# A nanobody against a pentapeptide repeat protein

The surface covered by this nanobody combines short strands with neighbouring loops, and mixes hydrophobic side chains, charged groups and exposed backbone. It belongs to a pentapeptide repeats family protein from Streptomycetaceae, possibly a single domain of it.

Target sequence: MDRQQGHPRRLPRLQADGRHAEDVTLDDVLFENCKLDYSTFTRVRTVGPLIFSQCFLRETTFDAADLSTAAFEGCDLRLAEFGGGTYRHLDLRGNDLSQLRGLASLKQVIIDHGQTPQLAEALAAELDVTYGEDLDDK

Starting nanobody: QVQLVESGGGLVQPGGRLRLSCAASGFTSGIRAMQWYRQSPGTERELVAAIWLIWGDTDYGDSVKGRFTISRDNAKTTVYLEMNSLKPEDTATYYCSALGRFTQYWGRGTQVTVSS

Predicted complex (target, then binder):
């Protein structure tokens, strides 16, 4: 279990290797411009700032995590999933949330008001809703 | 500018109690939480307690759960740390911190020494 001494840690090689983080505590860590697509963060706990800035996180999974001190900004979150953990206070402002998964886990997250339709779209997809227009076969 | 000034530290015997205060000023929008950290010489800083400003919920480090309590005054300009059942291993410099979105602000610290 690693703790960082107040300096952001950059992990630029994660995008190349399909890295998995498991059972670690992150404190004052910055991922900036990282390619983290298809990564897995399992039982990751935050106690200080954890920042994902301009990262590629397509289909990344956060499982059984505590991300209360985390913030995502300008990230590609298409089909990213949050599950099995505590995500209250997670800051998701400045991202497109329309393809986010695991919405049931996102109690008390921080978003901009303008992101509300994006969450609605993500929820509709997660619930496999049928749009009535799709029933109108001529 | 956010400015944080801690007070209330001192020397206390094991089993004793102290109350730390953090006077906060210069807040702008975007502060999510107020926190207490501590650090002993030769060790890394560790989170002691946090209080989240929107919902008022709290978090504690495992070593202080049940003994320490974080709180805010009604004016929400001062954050407190009530420390009960103090142990020699609680000896450290205690820092107030404000957590923004991308920035963490720090006070200068106040010394707590638990010794016979």
């Amino acid at each position: 279990m690693d703790r960082q001494q107040g300096h952001p840690r950059r992990l630029p090689r994660l995008q190349a290797d399909g890295r998995h983080a498991e059972d670690v505590t992150l404190d004052d860590v910055l991922f900036e411009n990282c390619k983290l697509d298809y990564s897995t963060f399992t039982r990751v706990r935050t106690v200080g700032p954890l920042i994902f800035s301009q990262c590629f996180l397509r289909e990344t999974t956060f499982d059984a995590a505590d991300l209360s001190t985390a913030a995502f900004e300008g990230c590609d979150l298409r089909l990213a999933e949050f599950g099995g953990g505590t995500y209250r206070h997670l800051d998701l402002r400045g991202n497109d949330l329309s393809q986010l998964r695991g919405l049931a886990s996102l109690k008390q997250v921080i978003i901009d008001h303008g992101q509300t339709p994006q969450l609605a779209e993500a929820l509709a997809a997660e619930l496999d809703v049928t749009y009535g227009e799709d029933l109108d076969d001529k | 500018q956010v400015q944080l000034v801690e007070s209330g530290g001192g020397l206390v015997q094991p089993g004793g109690r102290l109350r730390l205060s953090c006077a906060a000023s210069g807040f702008t929008s975007g502060i999510r939480a107020m926190q207490w950290y501590r650090q002993s010489p030769g060790t890394e800083r560790e989170l002691v307690a946090a209080i989240w400003l929107i919902w008022g919920d709290t978090d504690y480090g495992d070593s202080v759960k049940g003994r320490f309590t974080i709180s805010r005054d009604n004016a929400k300009t001062t954050v407190y740390l009530e420390m009960n059942s103090l142990k020699p291993e609680d000896t450290a410099t205690y820092y107030c911190s404000a957590l923004g979105r991308f920035t963490q602000y720090w006070g200068r610290g106040t010394q707590v020494t638990v010794s016979s």

Residues are numbered sequentially along each chain, without an antibody numbering scheme. All structures and binding outcomes here came from prediction, not from experiment.

At the start, CDR1 reached the target backbone around T69, CDR2 lay against target R88 and H89, and CDR3 stretched across target P49, I51, E73, D91 and R93. Each variant was made from the running best, initially the starting nanobody, and compared with it.

## F102K

F102K in CDR3 gave a large predicted loss and was dropped. The phenylalanine had rested against target I51 and E73. Lysine might have paired with the glutamate, but the variant could not be placed reliably, suggesting that a flexible charged chain was a poor substitute for the ring.

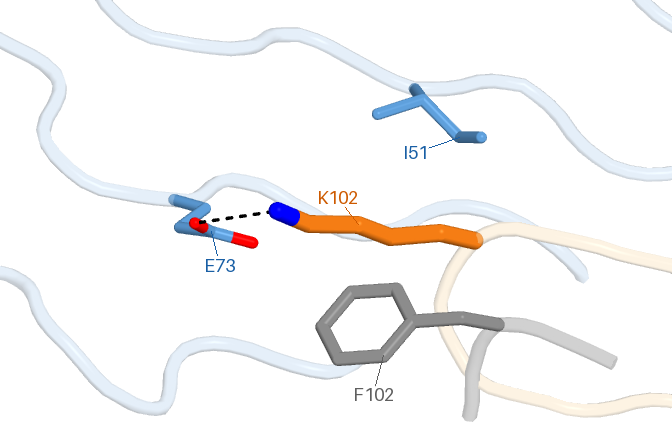
F102K beside target I51 and E73, with the old side chain gray, the new one orange and target residues blue. Dashes in these pictures mark polar contacts in a single prediction; some don't hold up in repeat predictions, and the text doesn't count them.

## R101Y

R101Y, also in CDR3, came out far behind in the prediction and was discarded. Arginine had formed a salt bridge with target D91 and hydrogen bonds to the backbone of target F72 and R93, though it sat near R93's like charge. Tyrosine left the binding arrangement uncertain, perhaps because its rigid ring could not follow the same path.

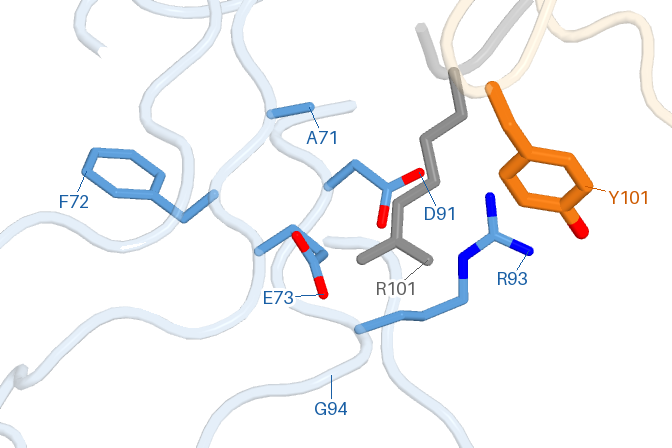
R101Y laid onto the earlier design's pose, near target F72, D91 and R93.

## D59L and F102W

Together, D59L and F102W were predicted to destabilize the complex, and neither was kept. The first removed a CDR2 salt bridge to target R88, while the second enlarged the ring lying on target I51 and E73. With no dependable model of the complex, lost charge pairing and added bulk both remained possible causes.

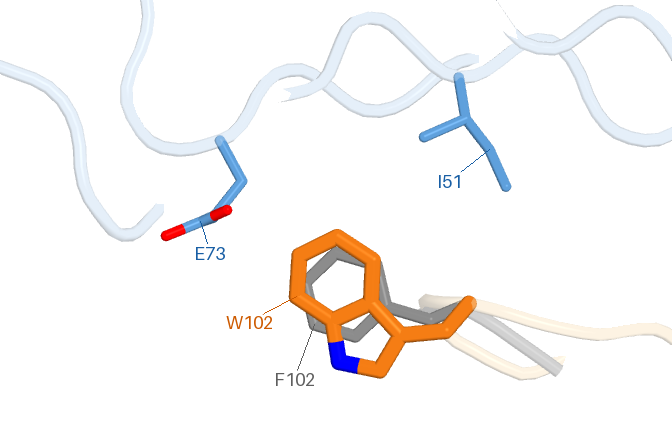
F102W next to target I51 and E73.

## W52E

W52E in CDR2 produced a large predicted loss, leaving the running best unchanged. Tryptophan had covered target S68 and H89, and the glutamate variant found no convincing position. A small charged group probably could not replace that broad packing face.

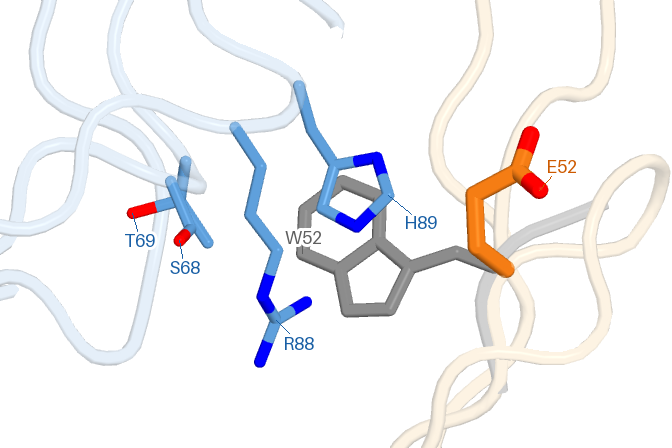
W52E superimposed on the earlier design's pose, with target S68, T69, R88 and H89.

## A33R

A33R in CDR1 came out ahead in the prediction and became the running best. Alanine had made no lasting contact, whereas arginine was long enough to hydrogen-bond to the backbone of target V47.

The nanobody also shifted. Its R32 traded a backbone hydrogen bond at target T69 for one at S68 and left target I110. Framework Y37 gained a hydrogen bond to target D27, and binder W55 settled against target H89. The benefit may have come from this whole rearrangement.

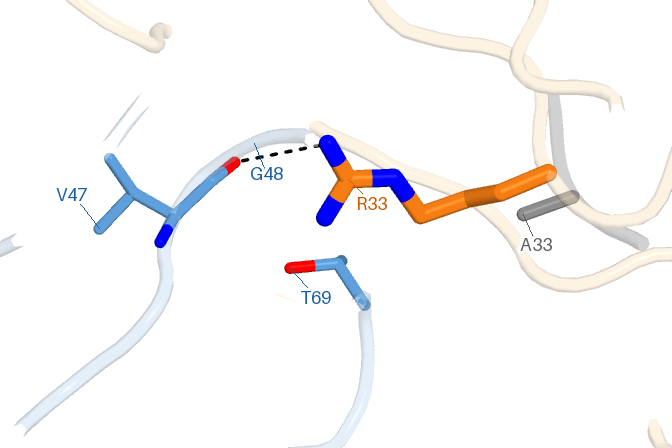
A33R near target V47, G48 and T69.

## L99W and Q104R

The CDR3 pair L99W and Q104R brought a predicted loss and was set aside. Both positions still touched target P49, and position 99 still met target T69. In CDR1, however, R32 and R33 lost backbone hydrogen bonds, and R32 instead paired with target D91, close to the positive R93. The larger side chains may have disturbed the fit, though neither could be blamed individually.

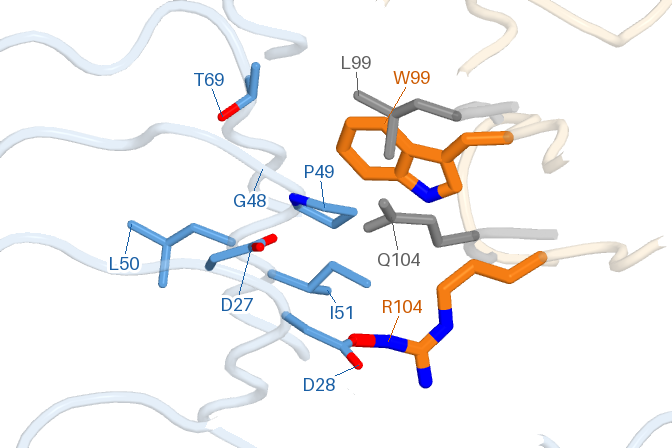
L99W and Q104R around target P49, I51 and T69.

## D57T and L99F

Combining D57T with L99F was predicted to destabilize the complex strongly, so the running best stood. In CDR2, D57 had made a salt bridge with target R88 and a hydrogen bond to H89, while L99 had lain on target P49 and T69. Threonine removed a charge and phenylalanine added bulk, but the resulting model was too uncertain to show their contacts.

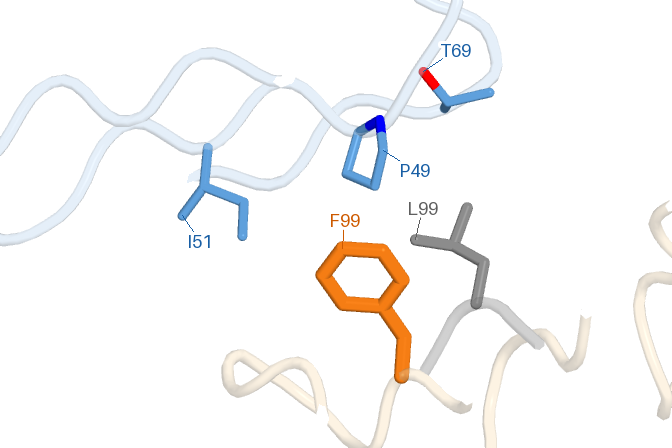
L99F beside target P49, I51 and T69.

## D57S

D57S alone gave a large predicted loss and was rejected, again without a reliable placement. Serine can hydrogen-bond, but it cannot offer a negative charge to target R88. That charge was probably important, and its removal could also account for the preceding threonine variant.

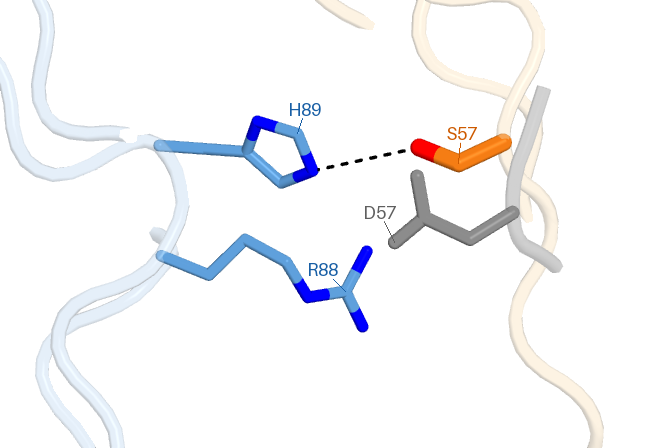
D57S facing target R88 and H89.

## W52L and W55N

With W52L and W55N, the nanobody fell far behind in the prediction, and both mutations were dropped. In the running best, W52 covered target S68, T69 and H89, and W55 covered target R88, H89 and Q108. Shrinking both removed much of CDR2's packing surface, a plausible reason why no clear binding arrangement emerged.

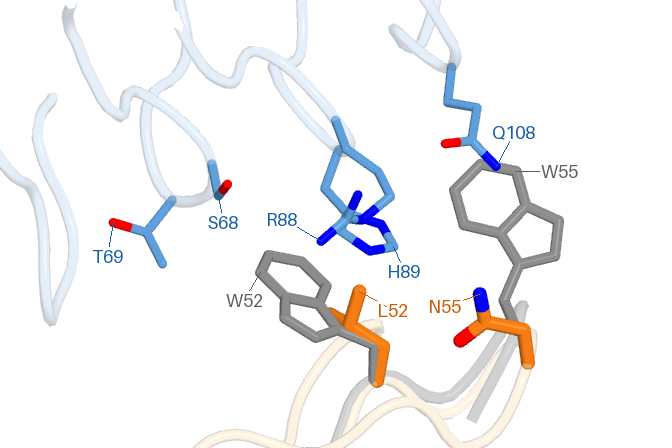
W52L and W55N laid onto the earlier design's pose, near target S68, T69, R88, H89 and Q108.

## W52F

W52F resulted in a large predicted loss and was not retained. Although the side chain stayed aromatic, the complex could no longer be modelled with confidence. Spanning target S68, T69 and H89 apparently took something particular to tryptophan, such as its larger double ring.

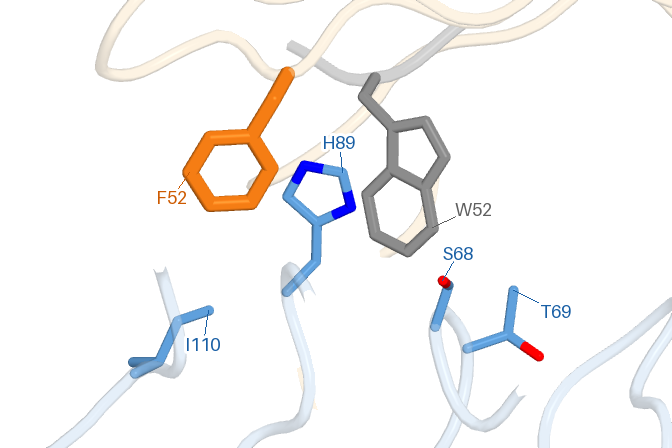
W52F near target S68, T69 and H89.

## R32K and W55D

R32K with W55D was predicted to stabilize the complex, and the pair entered the running best. Position 32 exchanged hydrogen bonds to the backbone of target S68 and H89 for a salt bridge with target D91. Position 55 gave up tryptophan's broad packing and hydrogen-bonded to target H89, while binder D57 lost its own bond to that histidine. Both new residues suited the nearby polar groups, but their contributions could not be separated.

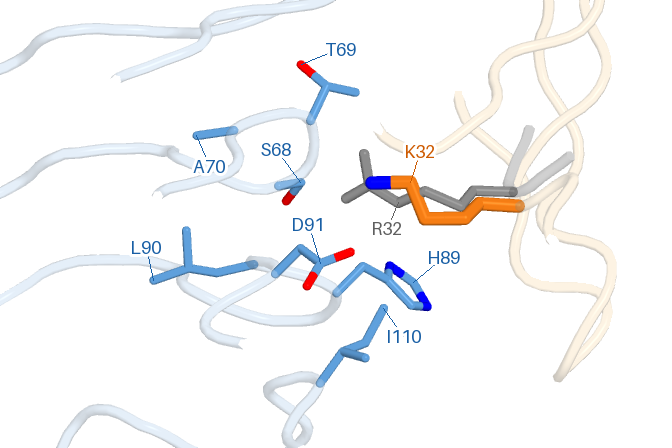
R32K among target S68, H89 and D91.

## R33V and F102L

A large predicted loss followed R33V and F102L, and neither was carried forward. Valine lost arginine's reach to the backbone of target V47. Leucine still touched target E73 but no longer I51. The nanobody shifted, and its L99 came away from target T69. Either shortened side chain could have loosened the interface.

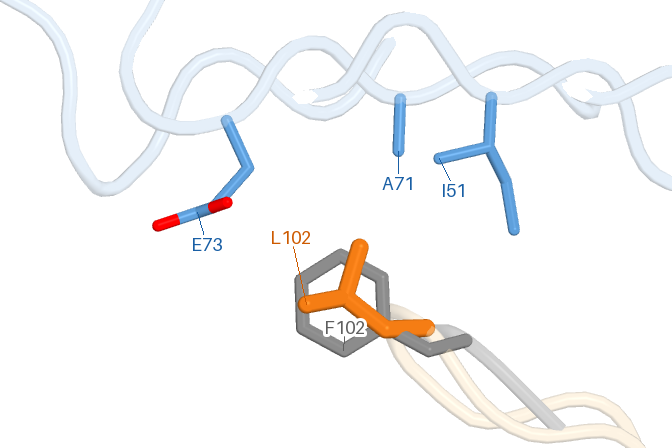
F102L beside target I51, A71 and E73.

## W52H and R101V

W52H and R101V together came out far behind in the prediction and were abandoned, with no trustworthy placement. Histidine offered a smaller ring to target S68, T69 and H89. Valine could supply neither the salt bridge to target D91 nor a side-chain hydrogen bond to the R93 backbone. Earlier results at position 52 suggested that W52H might have been enough to cause the loss.

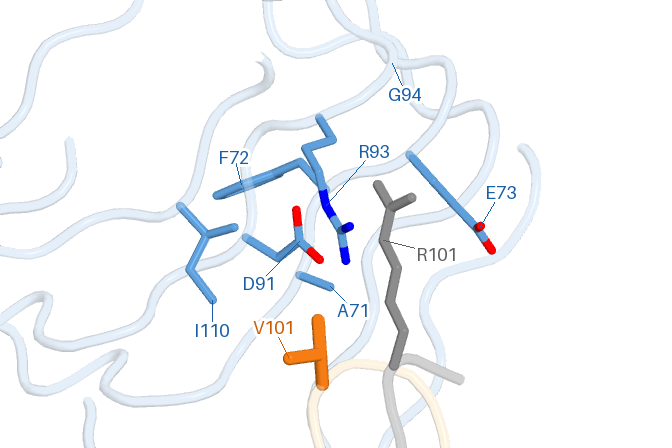
R101V near target F72, D91 and R93.

## F102R

F102R was predicted to destabilize the complex, so phenylalanine stayed. Arginine did form a salt bridge with target E73, but it lost contact with target I51, and binder Y37 lost its hydrogen bond to target D27. As the lysine variant had hinted, hydrophobic coverage here seemed to be worth more than a charge pair.

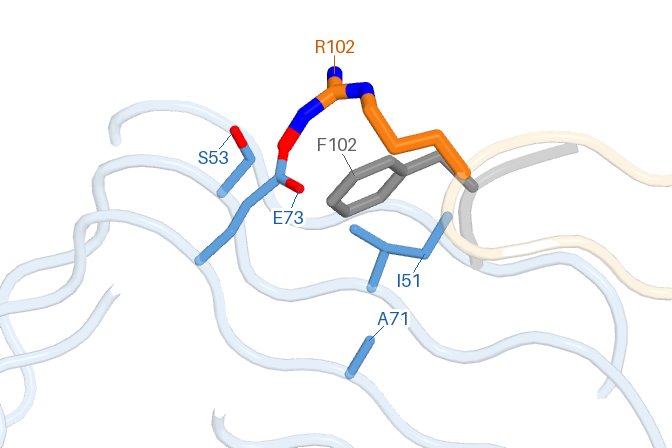
F102R next to target I51 and E73.

## L99F

On its own, L99F gave a predicted gain and joined the running best. Phenylalanine met the same target residues as leucine, P49 and T69, and binder Q104 gained a backbone-to-backbone hydrogen bond with target G6. A flat ring may have fitted the proline better. This result also pointed toward D57T as the problem in the earlier pairing, although the nanobody had changed since then.

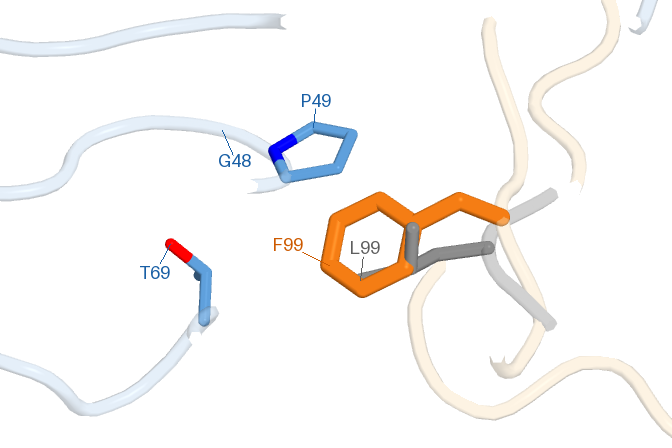
L99F against target G48, P49 and T69.

## D55W and F99L

Reverting with D55W and F99L came out behind in the prediction, and D55 and F99 were kept. In the running best, D55 had a salt bridge to target R88 and a hydrogen bond to H89, whereas tryptophan only leaned on H89. Leucine still touched target P49 and T69, but binder Q104's bond to target G6 disappeared. Because F99L undid a predicted gain, the cost of D55W itself remained unclear.

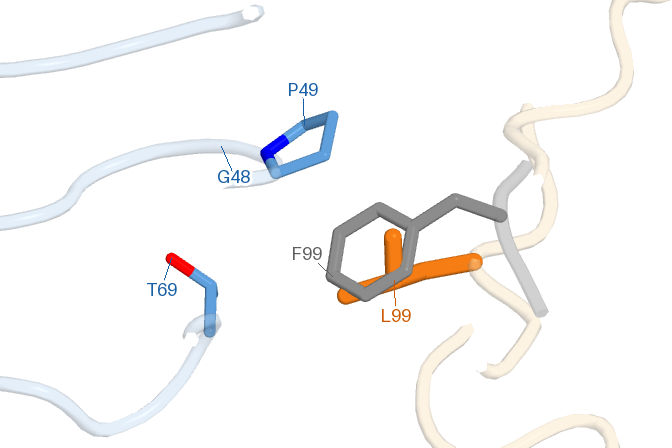
F99L beside target G48, P49 and T69.

## K32Y and R33K

The CDR1 mutations K32Y and R33K led to a large predicted loss and were discarded. Tyrosine removed the positive charge that had paired with target D91. Lysine kept the charge at position 33 but lacked the guanidinium group with which arginine could reach the target V47 backbone. The complex was too poorly defined to tell which mattered more.

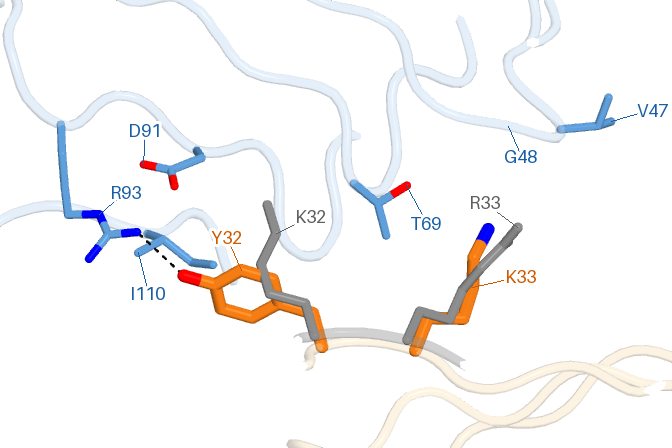
K32Y and R33K near target V47, T69, D91 and R93.

## I31L and R101Q

I31L with R101Q delivered a large predicted gain and became the running best. Position 31 in CDR1 had no persistent target contact before or after. Glutamine gave up the salt bridge to target D91 but still lay against D91 and R93 and hydrogen-bonded to the R93 backbone. Binder F102 extended its packing to target A71 and F72.

A neutral amide may have relieved repulsion from target R93 while preserving a bond that tyrosine and valine were less suited to make. An indirect effect of I31L on the loop's shape could not be excluded.

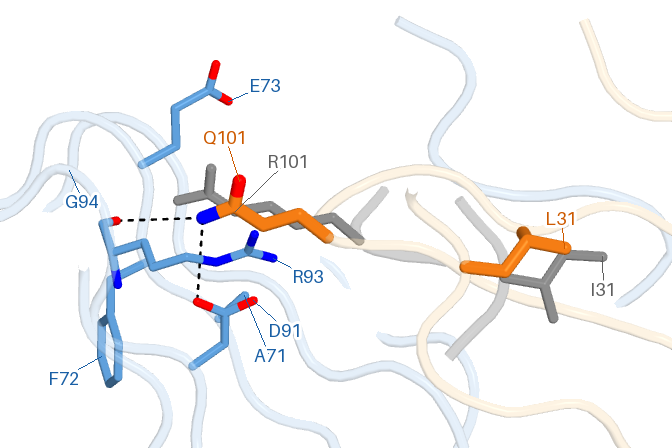
R101Q and I31L, with target A71, F72, D91 and R93.

## What this target wants from a binder

That last variant was the best overall, far ahead of the start in the prediction and with a confidently modelled interface. It carried I31L, R32K, A33R, W55D, L99F and R101Q.

Final nanobody: QVQLVESGGGLVQPGGRLRLSCAASGFTSGLKRMQWYRQSPGTERELVAAIWLIDGDTDYGDSVKGRFTISRDNAKTTVYLEMNSLKPEDTATYYCSAFGQFTQYWGRGTQVTVSS

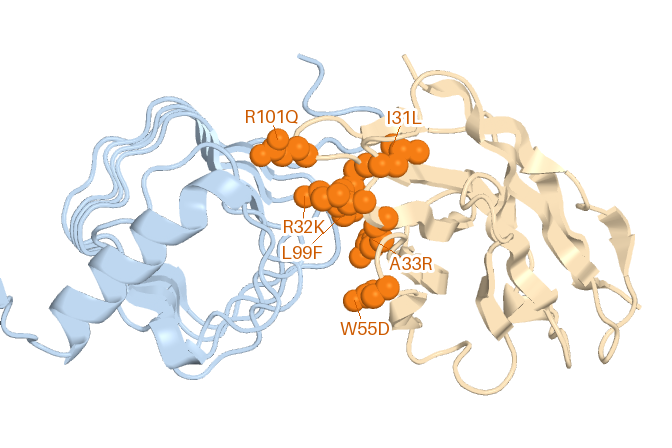
The final complex, with the target pale blue, the binder pale orange and side chains that differ from the start as orange spheres.

The predictions favor aromatic packing in particular places: binder W52 over target S68, T69 and H89, F99 on target P49 and T69, and F102 across target I51, A71, F72 and E73.

Around these, they favor negative charge facing target R88, most clearly at binder D57, and a long hydrogen-bond donor, R33, reaching the target V47 backbone. Binder D55 beside target R88 and H89, K32 paired with target D91, and neutral Q101 beside target R93 were also favored, though each arrived with a second mutation.

The predictions argue against replacing W52, even with another aromatic, removing the charge at position 57, or putting tyrosine at position 101. They also disfavor a positive side chain at position 102, where even a new salt bridge did not make up for losing the ring.